# A minibinder against a DUF2703 domain-containing protein

The starting design was an 80-residue, three-helix minibinder set against a DUF2703 domain-containing protein. All structures and changes in binding described here were computed, not measured.

Target sequence: MEIELLYTEDCPWYQTVLKYLEEIVKEKKLDIPVKMLKIKSDDDAVKHRFTGSPTARGNGQDIDFAAQEKEIVSMGCRLYLEGDKISNLPSKEMIRRAIESYIQGTSN

Starting binder sequence: SSDRARKRLARRFRGANIEDLEERIALLEKLIAQYEEYLEEDDDDDDEDDEEREKARAAYKMLKQQLIDYRRLLALLKSQ

Modelled complex:
């Protein structure tokens, strides 16, 4: 399993998401590092299919399963919708559910 | 010339279509309004421990620019 955090340098929320990822990896006893990938340009964003900051992936699959086919590639802020809640970062619970799904191999 | 501008924006915002972009603009407008309400009611001058309020100010500025960019892209997509 490979976990990635993609972000832009000016993103105010990527450290919070890193903290959530690390806490859940520890909680699940996975002993894997979070790979950090800084997106520096529009070309980087296209190359990595980056849909805004912050983005987290497990084995190349976005942690927000509802958003994967409809996200816009850009260096901008990424929006997360969880029920009626709109945010600039995924909740810790969204991350937890995604990682649990990757562990069970049901996330393809 | 509008075709050139549209191609430049479309390359930068790959995957955009009118329906998705309209939905994203609506969500973005709601999120910006939430930030404005939160930041306007921030009358606590002890912000050193409220690191998340500083992050919210930064995010708010970025979101406003993003709304401008999305509205421009939407207008270009509708003009063909």
């Amino acid at each position: 399993m490979e976990i990635e955090l993609l972000y832009t340098e000016d993103c105010p929320w990527y450290q919070t998401v890193l903290k959530y990822l690390e806490e859940i990896v520890k909680e699940k006893k996975l002993d894997i590092p979070v790979k950090m990938l800084k997106i520096k340009s529009d070309d980087d964003a296209v190359k990595h299919r980056f849909t805004g900051s912050p983005t987290a992936r497990g084995n190349g699959q976005d942690i927000d399963f509802a958003a994967q086919e409809k996200e816009i590639v850009s260096m901008g802020c990424r929006l997360y919708l969880e029920g009626d809640k709109i945010s600039n970062l995924p909740s810790k619970e969204m991350i937890r559910r995604a990682i649990e799904s990757y562990i069970q191999g049901t996330s393809n | 010339s509008s075709d050139r501008a549209r191609k430049r924006l479309a390359r930068r915002f790959r995957g955009a279509n009118i329906e998705d972009l309209e939905e994203r603009i609506a969500l973005l407008e709601k999120l910006i309004a939430q930030y404005e309400e939160y930041l306007e009611e921030d009358d606590d001058d002890d912000d050193e421990d409220d690191e998340e309020r500083e992050k919210a100010r930064a995010a708010y500025k970025m979101l406003k620019q993003q709304l401008i960019d999305y509205r421009r892209l939407l207008a270009l997509l509708k003009s063909q």

The binder's helix 3 lay across target P12, W13 and C77, while helix 2 met target I72, L79 and I86. Helix 1 reached target D42, and the loop after it rested on target I72 and S74. Each design was built on, and compared with, the best one so far, called the baseline.

## Helix 3 and the surrounding contacts

The first design was L28F+Q66Y. L28 in helix 2 touched target L79, while Q66 in helix 3 met target G76 and hydrogen-bonded to the C77 backbone. The pair was predicted to be detrimental to binding. Both rings kept the packing, but the hydrogen bond disappeared, as did binder A16's contact with target I72. Either loss may have mattered.

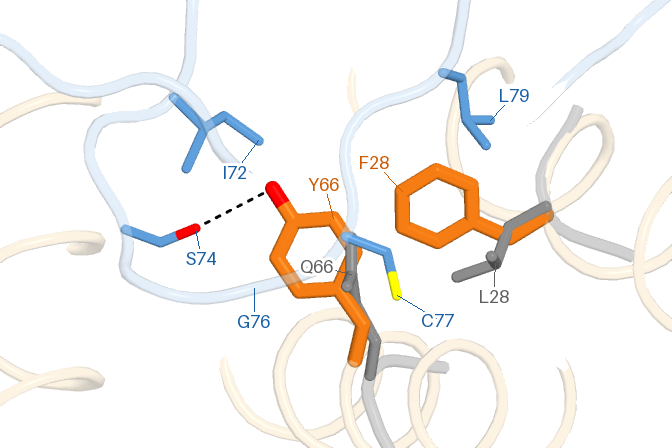
L28F+Q66Y near target G76, C77 and L79, with old side chains gray, new ones orange and target residues blue. Throughout, dashed lines are the polar contacts of just the one model drawn; the text follows the consensus of the predictions, so the two can differ.

F13I replaced the loop residue resting on target I72 and S74. The predicted outcome was essentially unchanged affinity. The isoleucine only grazed target E71, and binder R12 lost its salt bridge to target D42, suggesting that these edge contacts were dispensable. The replacement was not kept.

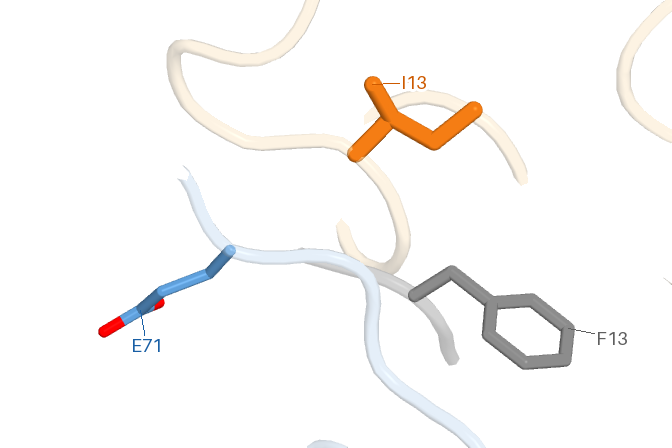
F13I beside target E71, with the old binder laid onto the new pose.

K55W+M62Y altered helix 3, where K55 lay against target P12 and W13, and M62 against target D10 and C77. This binder was expected to bind far less tightly. It had no reliable pose, so crowding by the two rings was only a possible explanation.

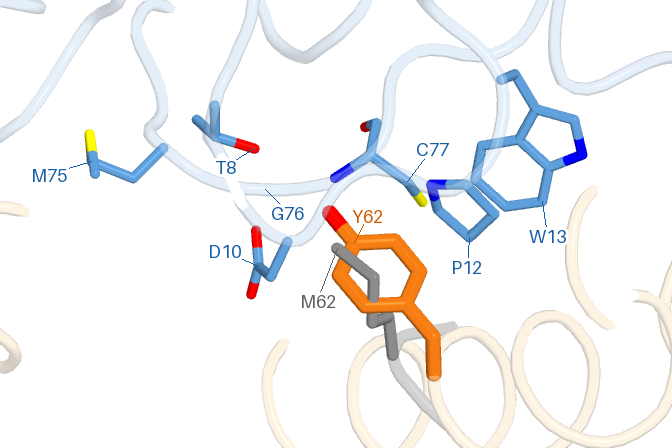
M62Y among target D10, P12, W13 and C77.

In A56W+L63Y, also on helix 3, the original alanine skimmed target W13 and the leucine touched target C77 and N88. Adding the pair made predicted binding much weaker. The binder could not be placed with confidence, perhaps because this face lacked room for one or both rings.

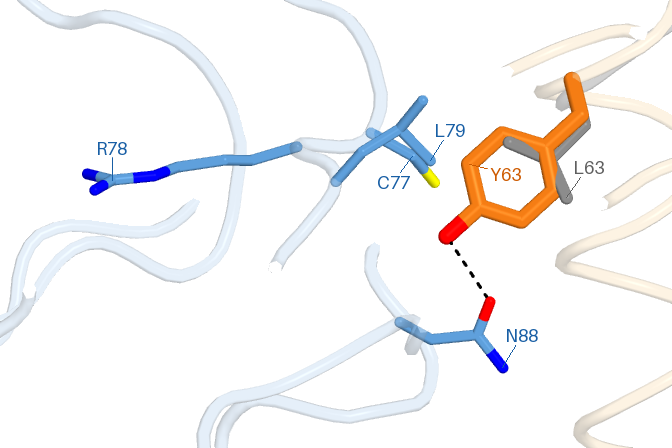
L63Y near target C77, L79 and N88.

R12M+L63F changed that same leucine along with the helix 1 arginine that paired with target D42. Modelled binding weakened sharply, again without a dependable pose. Both designs with a ring at 63 had now fared badly, hinting at a size limit, though neither isolated it.

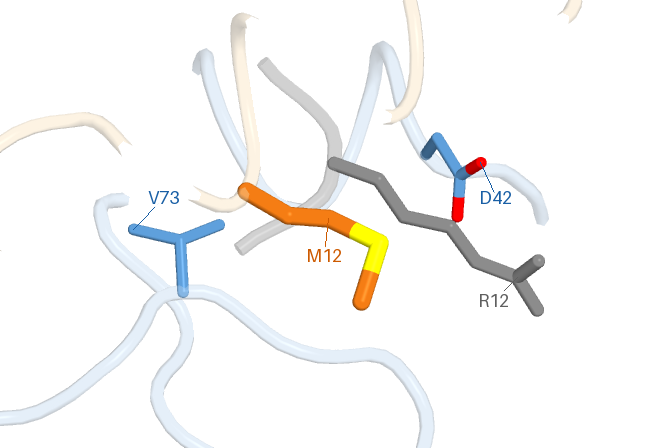
R12M beside target D42 and V73.

## The binder's loop and the face over target W13

R14V replaced a loop arginine that only brushed target V46, E71, I72 and V73. The computed complex appeared about as stable as the baseline. Valine settled against target V73, apparently to little effect, and the starting design remained the baseline.

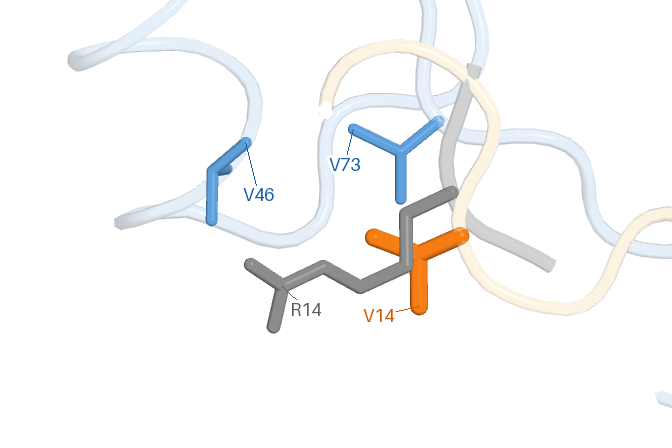
R14V near target V46 and V73.

R14P+A59S changed that arginine together with A59, which sat on target W13 from helix 3. The pair was predicted to be beneficial and became the baseline. P14 made only glancing contacts, while S59 stayed against target W13 and hydrogen-bonded to it and to N88. Binder Y35 gave up its bonds to those same residues, and L63 left target N88. A small hydroxyl plausibly suited this snug, partly polar spot, although proline may also have helped by stiffening the loop.

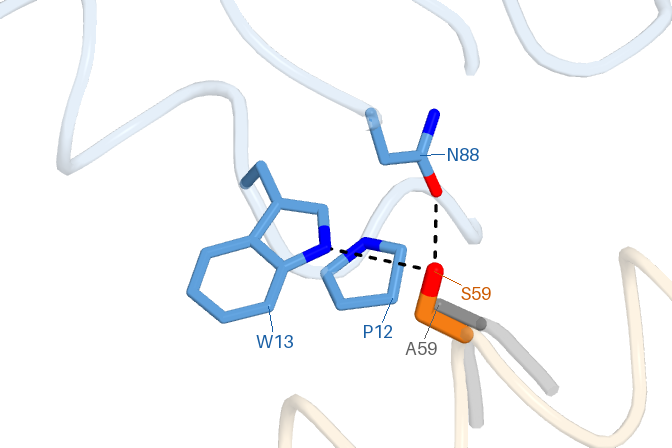
A59S among target P12, W13 and N88.

P14Y+Q66F replaced the new proline, loosely adjacent to target V46 and V73, and the glutamine bonded to the target C77 backbone. The prediction was a loss of affinity. Y14 gained packing and a backbone hydrogen bond with target V73, but F66 could only pack. Both rings tried at 66 had removed its hydrogen bond, a likely cost, though neither was tested alone.

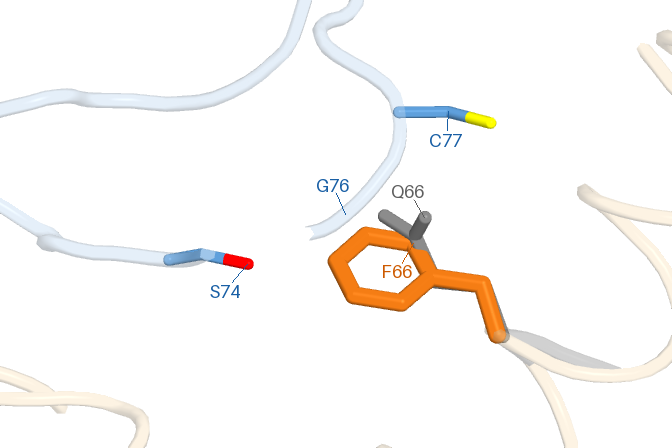
Q66F beside target S74, G76 and C77.

L21K+S59E exchanged a helix 2 leucine on target I72 and the serine bonded to target W13 and N88. The binder was expected to bind far more loosely, and no trustworthy pose emerged. Burying a charge at either site could have been responsible.

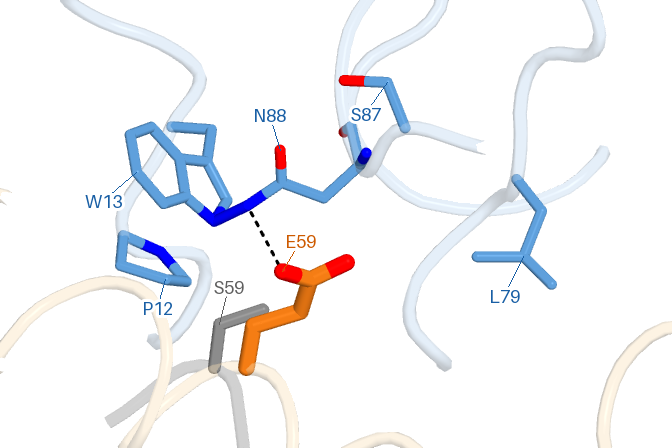
S59E near target P12, W13 and N88.

K55F+A56D changed a lysine that lay on target P12 and W13 and now hydrogen-bonded to T16, plus the alanine at the edge of target W13. These replacements made computed binding much weaker and left the pose uncertain. Phenylalanine could not supply the lysine's hydrogen bond, and aspartate may have been poorly suited to the nearby indole ring.

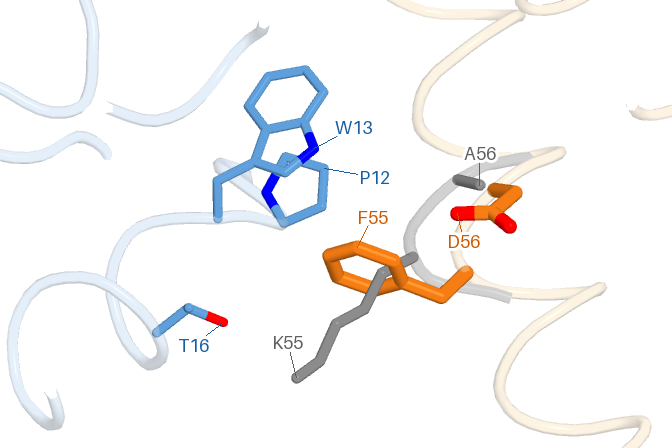
K55F+A56D beside target P12, W13 and T16.

## Around target I86 and N88

L27F+L31Y replaced two helix 2 leucines on target I86, with L31 also reaching target S87 and N88. Predicted binding weakened. Both rings reached target L79, F27 added target L81, and Y31 hydrogen-bonded to target N88. However, binder L28 lost target L79 and binder S59 lost its bond to target N88, so the new contacts may have displaced more useful ones.

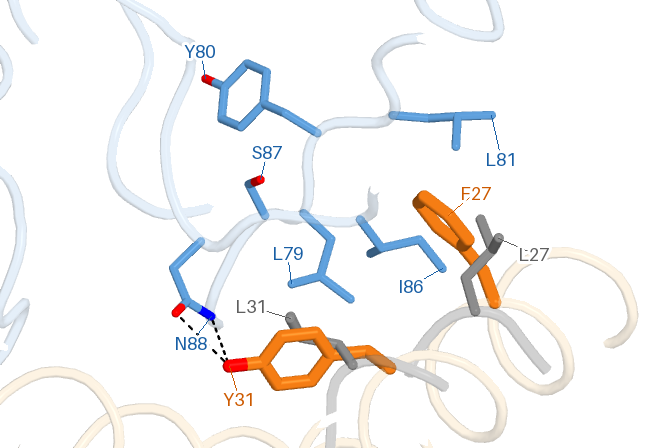
L27F+L31Y near target L79, L81, I86 and N88.

S59N changed only the serine bonded to target W13 and N88. The modelled complex appeared far less stable than the baseline. Asparagine pressed against target P12 and W13 and kept the N88 bond, but lost the one to W13, while binder A58 came off target P12. This isolated position 59 as sensitive, probably because even modest extra bulk disturbed the seating of helix 3.

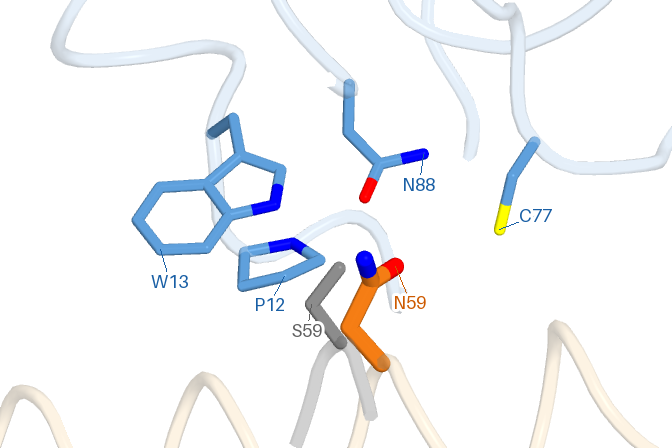
S59N among target P12, W13, C77 and N88.

Q34M replaced a helix 2 glutamine that hydrogen-bonded to the target I86 backbone. It was predicted to be roughly neutral and was not carried forward. Methionine scarcely reached target I86, while binder Y35 regained its bond to target N88, possibly offsetting the loss.

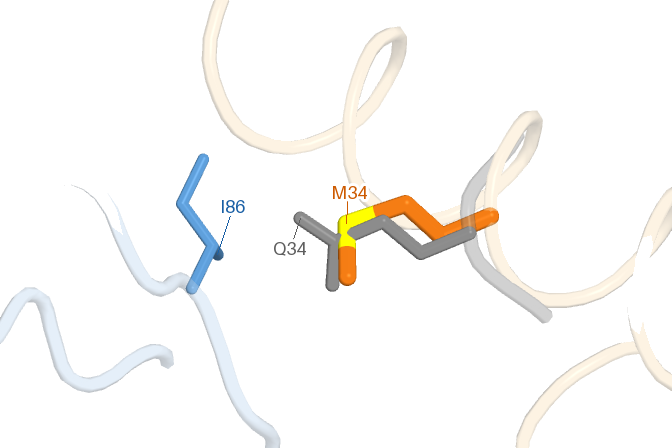
Q34M beside target I86.

## The target's I72 loop and W13 patch

R24E reversed the charge of a helix 2 residue that formed a salt bridge with target E71 and leaned on I72. The predicted outcome was a gain of affinity, and R24E joined the baseline. E24 still touched target I72, and binder D20 now did too. Yet the salt bridge had given way to neighbouring like charges, so the contacts did not readily explain the gain.

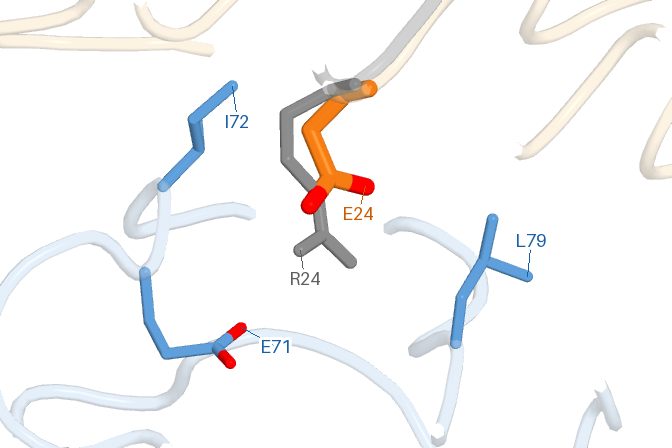
R24E near target E71, I72 and L79.

K55V+S59W replaced the lysine contacting target P12, W13 and T16 and the serine bonded to target W13 and N88. The binder was expected to bind much less tightly. W59 spread over target C11, P12, W13 and C77, but V55 kept only target P12, and both positions lost their hydrogen bonds. Binder A58 and M62 also left target P12, consistent with bulk at 59 shifting the helix.

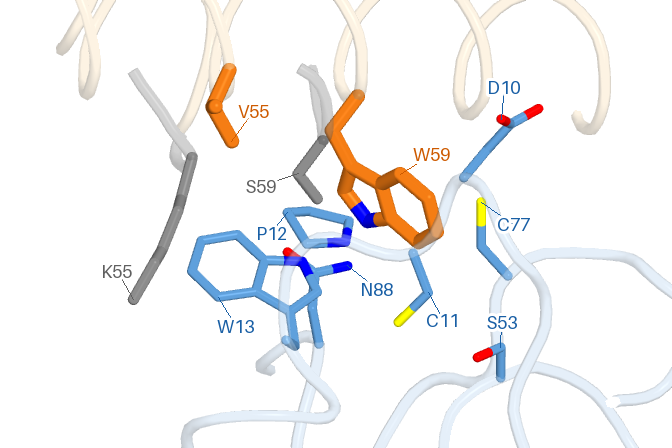
K55V+S59W among target C11, P12, W13 and C77.

In R57A+Y70H, both on helix 3, the arginine had no lasting target contact and the tyrosine rested on target I72. Adding the pair made little difference to predicted binding, and it was not kept. A57 stayed out of contact and H70 only grazed target I72, while binder E24 picked up target L79, perhaps in compensation.

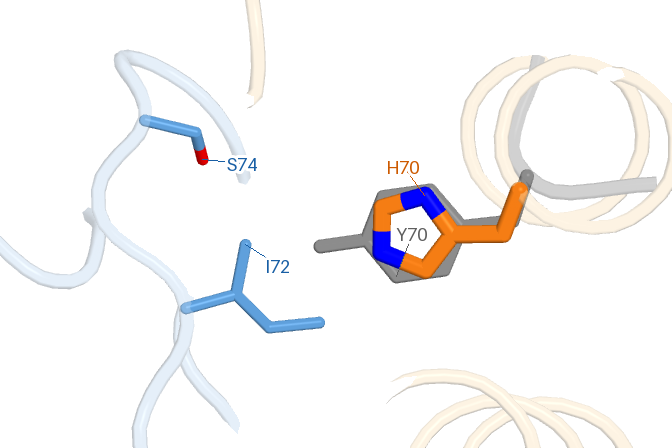
Y70H near target I72 and S74.

D20Q+A56V changed the helix 2 aspartate on target I72 and the alanine that hardly reached target W13. Computed binding improved, making this the baseline. Q20 kept its packing and hydrogen-bonded to the target K70 backbone, while V56 nestled against target W13. Either gain may have outweighed the losses: R12's packing on target D42, Q34's bond to target I86 and S59's bond to target W13.

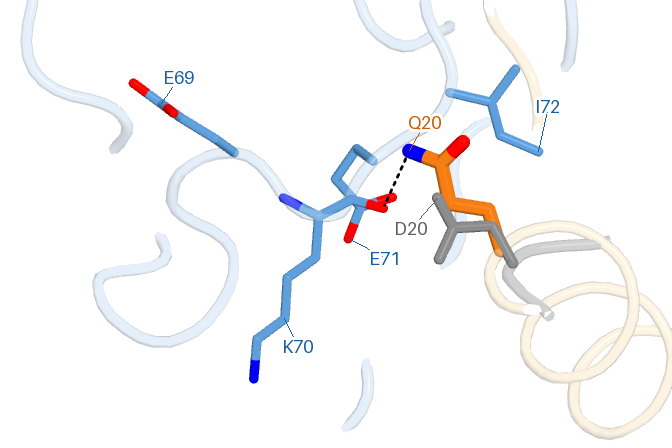
D20Q beside target E69, K70, E71 and I72.

## Helix 1 and the edge near target D42

R12L+F13N replaced an arginine by then only brushing target D42, V73 and S74, and the phenylalanine on target I72 and S74. The modelled complex appeared less stable than the baseline. L12 met target D42, N13 bonded to the target V73 backbone, and binder R8 formed a salt bridge with target D42. However, binder A16 and L21 both left target I72, and uncovering that hydrophobic side chain may have cost more.

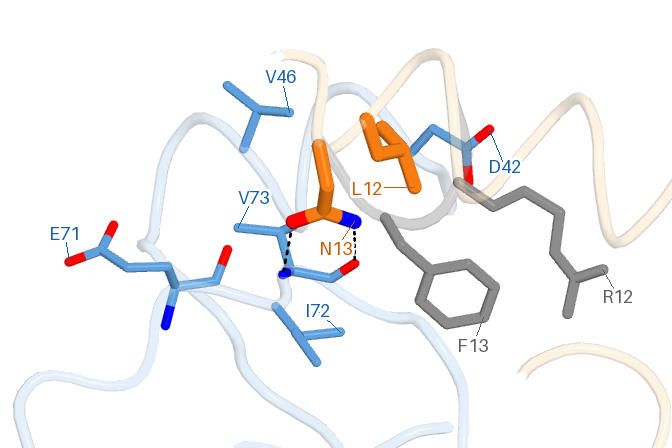
R12L+F13N near target D42, I72 and V73, with the old binder laid onto the new pose.

R12L+Y35D combined the same arginine replacement with a change to a helix 2 tyrosine lightly touching target W13 and N88. The pair was predicted to be detrimental. L12 touched target D42 and made a backbone hydrogen bond with target V73, and binder R11 paired with target D43, but D35 found no steady partner. Binder F13, A16 and Q20 lost contacts with target S74, I72 and K70, respectively, suggesting a looser hold on that loop.

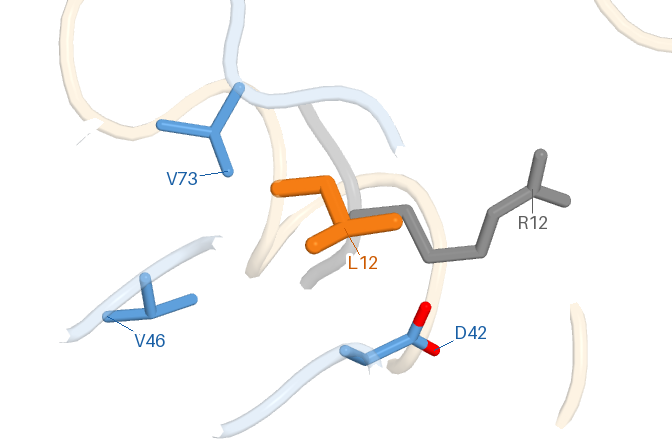
R12L near target D42, V46 and V73, with the old binder laid onto the new pose.

## The whole interface

The best design carried R14P+D20Q+R24E+A56V+A59S. It was predicted to bind far better than the start, with a confidently modelled interface.

Final binder sequence: SSDRARKRLARRFPGANIEQLEEEIALLEKLIAQYEEYLEEDDDDDDEDDEEREKVRASYKMLKQQLIDYRRLLALLKSQ

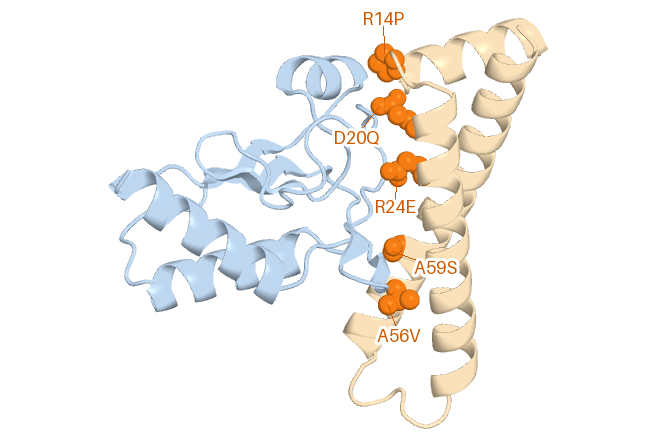
The final complex, with the target pale blue, the binder pale orange and side chains that differ from the start as orange spheres.

The predictions favored a close fit of helix 3 over target P12 and W13: lysine at binder position 55 reaching target T16, a compact hydrophobic valine at 56, and a small serine at 59 bonding to target N88. Farther along, they favored keeping binder M62 and L63 against target C77, with Q66 bonded to its backbone.

On helix 2, the preferred design retained leucines at 27, 28 and 31 over target L79 and I86. It surrounded target I72 with binder F13, A16, Q20, L21, E24 and Y70, although 13 and 70 tolerated some change. Glutamine at 20 offered a hydrogen bond to the target backbone, and glutamate was favored over arginine at 24 for unclear reasons.

The predictions argued against side chains larger than serine at 59, and against designs with aromatic rings at 27, 28, 31, 66 and especially 55, 56, 62 or 63. Apart from S59N, those warnings came from paired replacements, so individual blame remained uncertain. Overall, modest side chains that preserved their neighbours' packing were favored over added bulk.